# Fitting a nanobody to a charged helical surface

The helices at this site on a DUF1059 domain-containing protein pose a mixed chemical problem. Acidic and basic side chains lie among aromatic and aliphatic ones, so a binder has to cover nonpolar surface without stranding the neighboring charges away from water.

Target sequence: MKTMTCRQLGGPCDLAHRGKTHDDVINAQDQHLKQAEKDGDAAHQPARDEMKGRWRHPKKSLGWYRDMKQAFAALPED

Starting nanobody (VHH): QVQLVESGGGLVQPGRSLRLSCAASGYSDLLYYMAWYRQAPGKQRELVASILRFGDAYYADSVKGRFTISRDNGKNTVYLQMNSLKPEDTAVYYCNVFSDEYWGQGTQVTVSS

Every structure and outcome here is computed, and none has been confirmed by experiment. Residues are numbered sequentially along each chain, not by an antibody scheme. Each design adds a mutation to the best design so far and is compared with it.

## CDR1 and CDR2 against the helices

In CDR2, the binder's F54 rests against target D23, I26, N27 and D30. What does F54->N do?

Prediction: Affinity falls, and the nanobody cannot be placed with confidence. Although much of this patch is polar, a small amide probably cannot replace the broad surface of a phenyl ring.

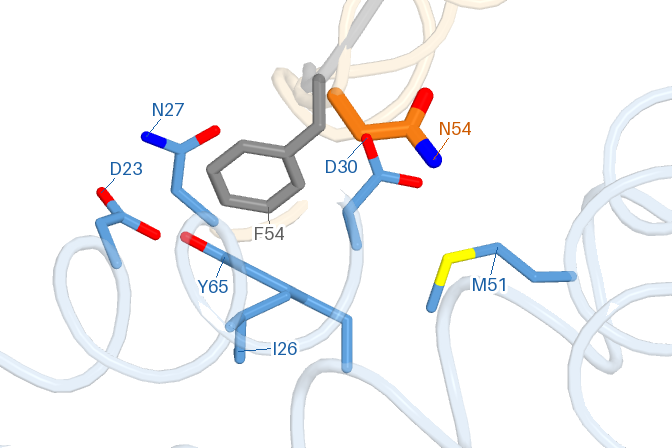
F54->N overlaid on the earlier pose, with the old side chain in gray, the new one in orange and target residues, including D23, I26, N27 and D30, in blue. Dashes in these pictures mark polar contacts in a single prediction; the description keeps to bonds found in a majority of the models.

The binder's Y33, in CDR1, touches target P58. How does Y33->N fare?

Prediction: Affinity falls sharply, with no reliable pose. Proline offers a nonpolar ring to lean on, and asparagine is likely too polar to suit it.

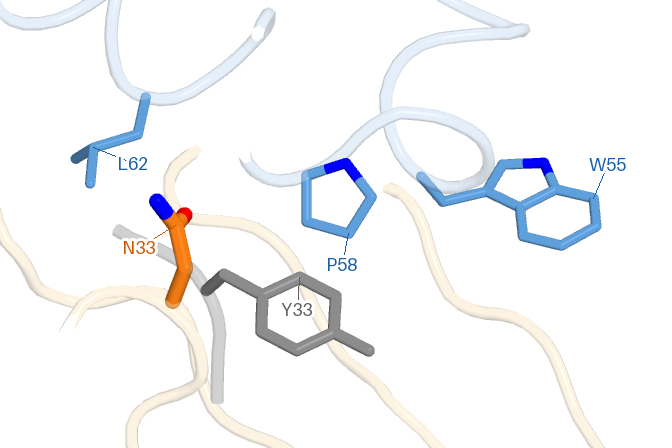
Y33->N overlaid on the earlier pose, beside target W55, P58 and L62.

Y58 of the binder's CDR2 lies against target W55. What follows from Y58->R?

Prediction: There is a large fall in affinity, and the binding geometry becomes uncertain. Arginine can stack on tryptophan, but target K52 and R56 are nearby and may repel another positive charge.

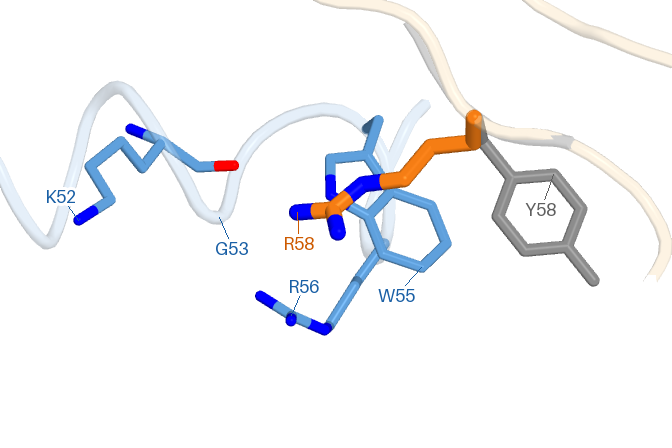
Y58->R overlaid on the earlier pose, near target K52, W55 and R56.

Leucine is nonpolar but has no ring. What happens with F54->L, where the binder meets target D23, I26, N27 and D30?

Prediction: Affinity falls, and no trustworthy pose emerges. Hydrophobicity alone seems insufficient here, so the size or flatness of the ring may matter.

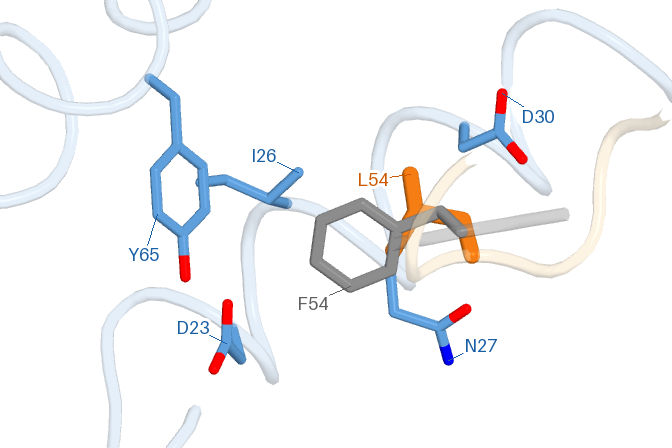
F54->L with target D23, I26, N27, D30 and Y65.

The binder's D29, in CDR1, sits against target Y65 and R66 and forms salt bridges with R66 and K69. What is the effect of D29->K?

Prediction: Affinity falls steeply, leaving the nanobody's position in doubt. The likely cause is charge reversal, which removes the salt bridges and sets a positive group beside basic residues.

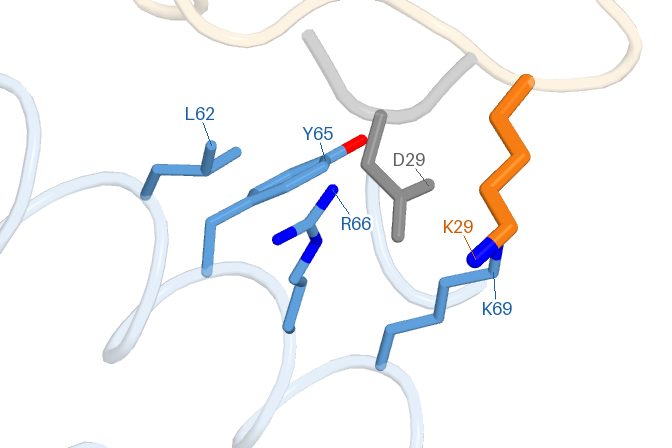
D29->K overlaid on the earlier pose, facing target Y65, R66 and K69.

Y33->F removes the hydroxyl from the binder ring that touches target P58. How does the design respond?

Prediction: Affinity rises sharply, and this becomes the best design so far, with F33 carried forward. The ring keeps P58 and also reaches target R54, W55 and S61. Binder Y32 leaves target S61 and gains a hydrogen bond to R54, while binder L47 and D56 pick up target W55 and K34, respectively. Burying a hydroxyl without a partner is costly, so its removal may let the loop settle more closely.

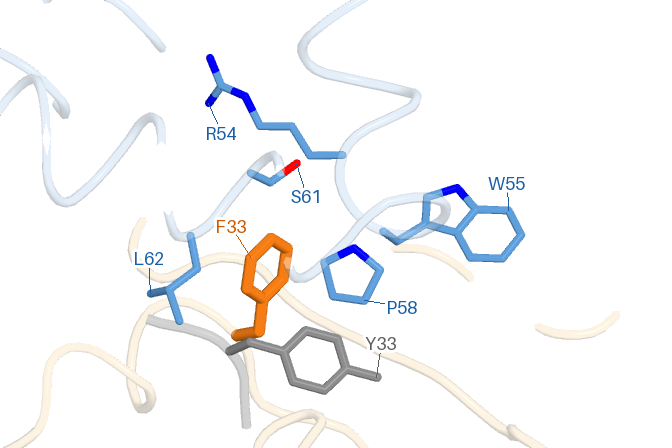
Y33->F among target R54, W55, P58 and S61.

## Ring contacts and salt bridges

With F33 in place, binder F54 lies along target D23, I26 and N27. What does F54->V bring?

Prediction: Affinity falls a long way. Valine touches target I26, N27 and D30 but misses D23. Binder Y32 trades its hydrogen bond to target R54 for contact with S61 and L62. Target W55 gains binder L52 but loses L47, and binder D29 slips off target Y65. A short, branched side chain may seat CDR2 differently and so disturb the wider interface.

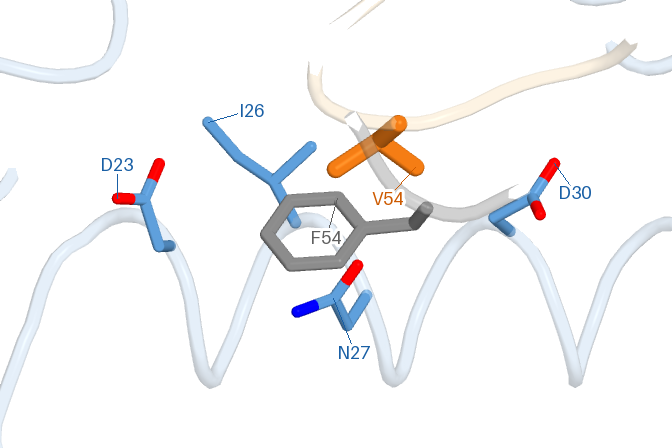
F54->V with target D23, I26, N27 and D30.

In CDR2, binder D56 touches target K34 and M51 and forms a salt bridge with R48. What comes of D56->N?

Prediction: Affinity falls heavily, and the complex has no dependable arrangement. Asparagine is nearly the same size and shape as aspartate, which points to the negative charge as the feature that matters.

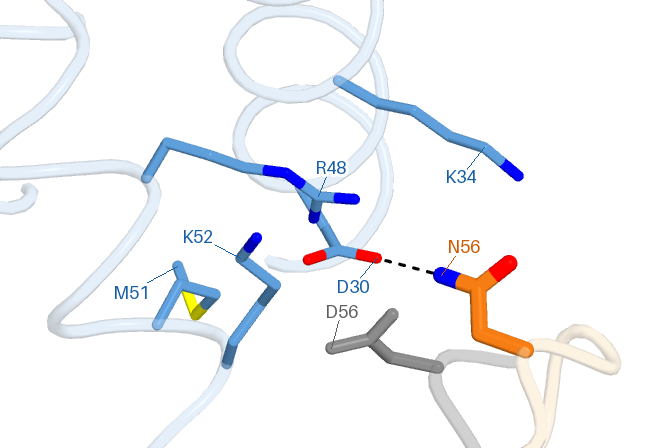
D56->N near target K34, R48 and M51.

D29->F puts a ring where the binder's aspartate touches target Y65 and pairs with R66 and K69. Which way does predicted affinity move?

Prediction: It falls sharply, without a convincing pose. A ring could in principle stack with tyrosine or arginine, but apparently nothing of that kind makes up for the salt bridges.

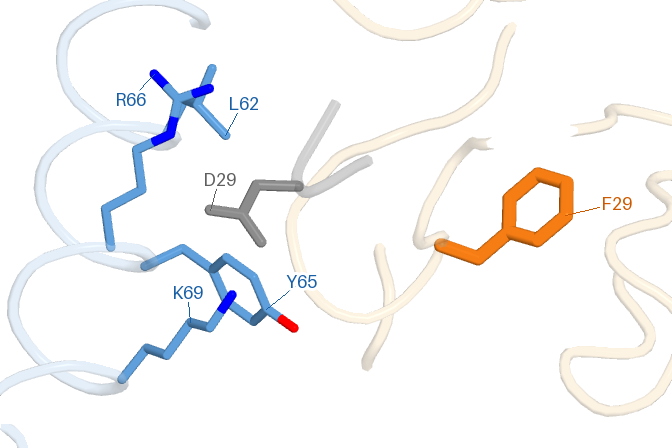
D29->F overlaid on the earlier pose, beside target Y65, R66 and K69.

A mutation can behave differently once its surroundings change. How does F54->L fare now that the binder carries F33 and F54 meets target D23, I26 and N27?

Prediction: The fall in affinity is large this time, and the pose is again uncertain. The arrangement around F33 may depend more heavily on the ring at position 54.

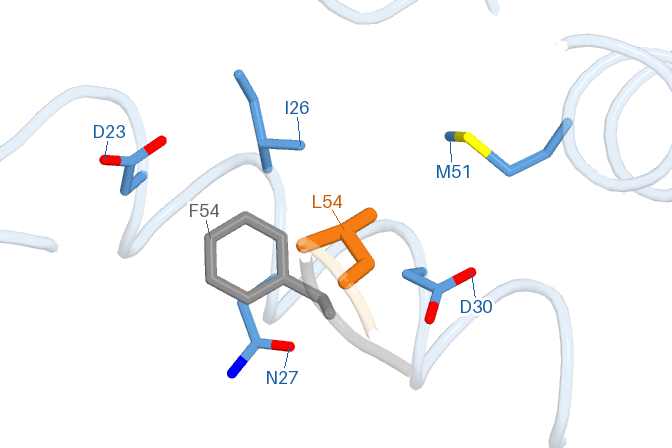
F54->L with target D23, I26, N27, D30 and M51.

F54->H offers a smaller, more polar ring in place of the one against target D23, I26 and N27. What is the result?

Prediction: Affinity falls, though less than with valine or leucine in this background. Histidine shifts to target D30 and M51. Binder D56 loses target K34 and M51 and comes close to the like charge of D30. Binder Y32 gives up its hydrogen bond to target R54 and touches S61, while binder R53 gains packing against target Y65. A flat ring may preserve part of phenylalanine's role, though this one does not hold the same patch.

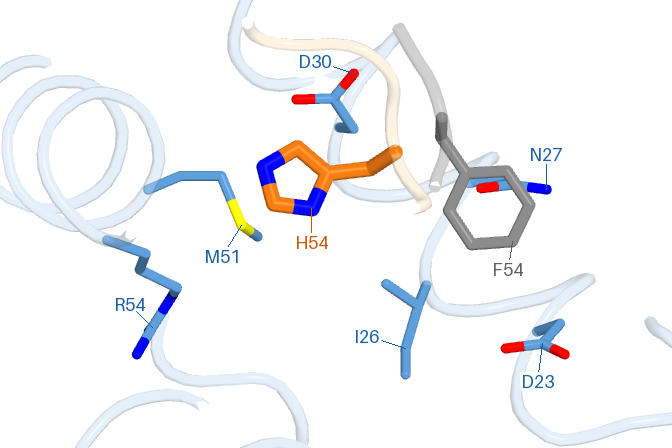
F54->H among target D23, I26, N27, D30 and M51.

In CDR1, binder Y32 hydrogen-bonds to target R54 and leans on Y65. What does Y32->M change?

Prediction: Affinity falls steeply, and no clear binding mode is found. Methionine has neither the hydroxyl nor the rigid ring, so it probably serves both target residues poorly.

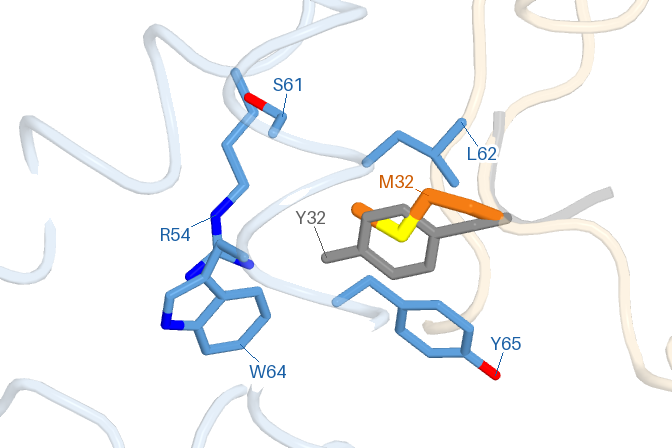
Y32->M overlaid on the earlier pose, near target R54, S61 and Y65.

Valine is close in size to binder D29, which touches target Y65 and bridges to R66 and K69. How does D29->V turn out?

Prediction: A large fall in affinity comes with an unresolved pose. Basic, aromatic and small nonpolar replacements have all fared badly, suggesting that this position needs its negative charge.

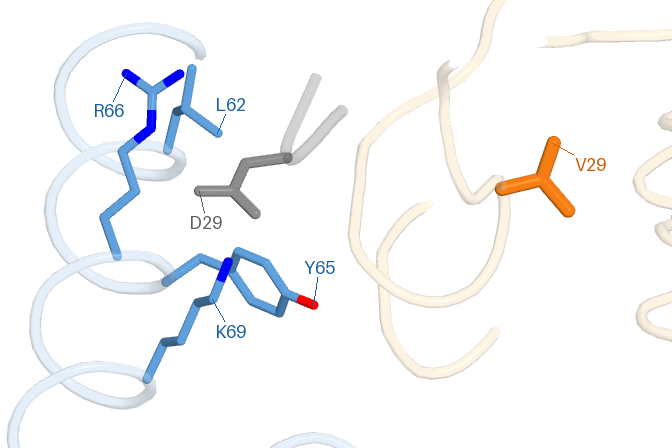
D29->V overlaid on the earlier pose, facing target Y65, R66 and K69.

Binder Y58 still rests on target W55 in the design carrying F33. What does Y58->R do in this setting?

Prediction: Once more affinity falls sharply, and the nanobody has no reliable placement. The same result in both backgrounds suggests that this basic neighborhood prefers a neutral ring to a cation.

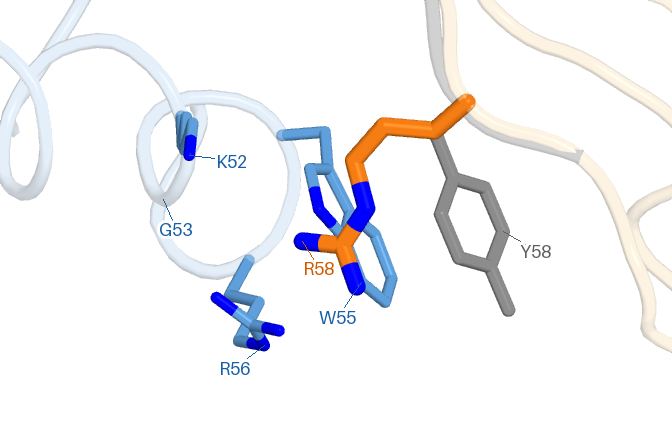
Y58->R overlaid on the earlier pose, with target K52, G53, W55 and R56.

## CDR1 and CDR3 around target R54 and P58

Binder F33 contacts target R54, W55, P58 and S61. What happens when F33->I swaps the ring for a branched aliphatic side chain?

Prediction: Affinity rises, and I33 is carried forward in the best design so far. Isoleucine itself touches only target R54. Elsewhere, binder Y32 now also lies against R54, binder L52 reaches target M51, and binder F54 gains a backbone hydrogen bond with target Q31. Position 33 seems to need nonpolar character more than a ring, and a compact side chain may leave its neighbors room to fit.

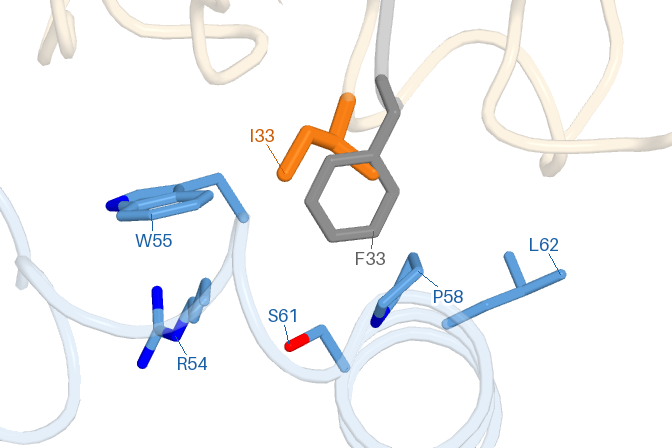
F33->I among target R54, W55, P58 and S61.

Binder Y32 now lies against target R54 and Y65 and keeps its hydrogen bond to R54. What is the effect of Y32->N?

Prediction: Affinity falls heavily, and the pose cannot be trusted. Asparagine can form hydrogen bonds, but it is probably too short to span these partners as tyrosine does.

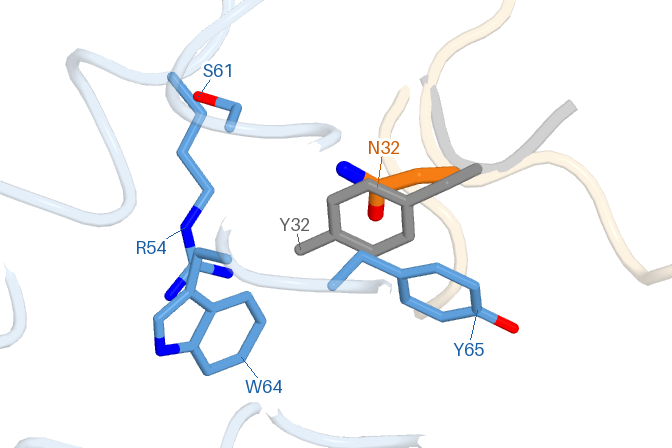
Y32->N overlaid on the earlier pose, near target R54, S61, W64 and Y65.

With I33 next door, how does Y32->M fare in place of the binder tyrosine that engages target R54 and Y65?

Prediction: Affinity falls steeply. The nanobody adopts a different pose, with M32 against target D23, I26, N27 and W55. These contacts belong to a less favorable arrangement, which suggests that tyrosine helps set the binder's orientation.

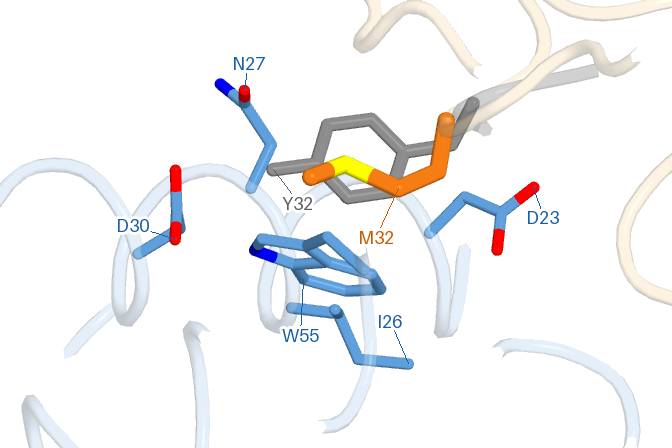
Y32->M with the old binder overlaid on the new pose, beside target D23, I26, N27 and W55.

In CDR3, binder F98 sits against target W55 and P58. What does adding a hydroxyl through F98->Y do?

Prediction: Affinity falls. Tyrosine keeps target P58 but loses W55, and binder I33 now touches P58 too. The hydroxyl may be awkward to accommodate on this nonpolar patch, nudging the ring away from the tryptophan.

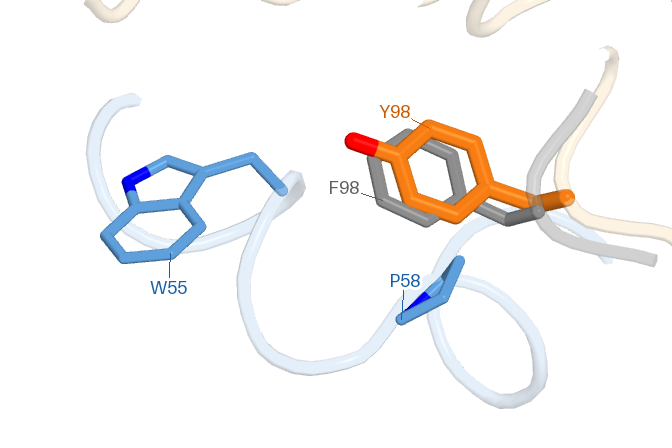
F98->Y with target W55 and P58.

## The whole interface

The best design overall differs from the start only by Y33->I, reached by way of phenylalanine. Its predicted affinity is far higher than that of the starting nanobody, and its interface is modelled with confidence.

Final sequence: QVQLVESGGGLVQPGRSLRLSCAASGYSDLLYIMAWYRQAPGKQRELVASILRFGDAYYADSVKGRFTISRDNGKNTVYLQMNSLKPEDTAVYYCNVFSDEYWGQGTQVTVSS

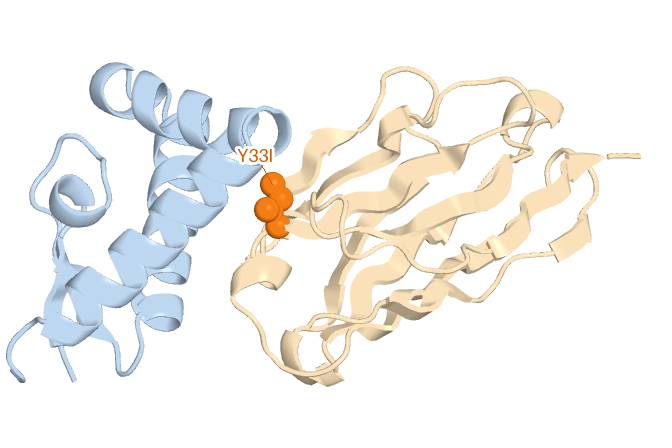
The final complex, with the target in pale blue, the binder in pale orange and the side chain changed by Y33->I as orange spheres.

The predictions favor acidic binder residues opposite the target's basic ones: D29 for R66 and K69, and D56 for R48. They also favor a nonpolar side chain at binder position 33, beside target R54, with isoleucine the best of those tried.

Aromatic residues carry much of the remaining interface. Binder Y32 offers packing and a hydrogen bond to target R54 while touching Y65, and binder F54 covers target D23, I26 and N27. Binder Y58 and F98 meet target W55, with F98 also reaching P58. Other modelled contacts are untested by mutation: binder Y27 and R53 engage target D23, R53 also hydrogen-bonds to target Y65, and binder L47 and L52 add nonpolar packing.

By these predictions, a design should avoid removing the negative charge at binder positions 29 and 56, placing a positive charge at 29 or 58, replacing the rings at 32 and 54 with smaller or more flexible side chains, and putting polar groups at 33 or 98.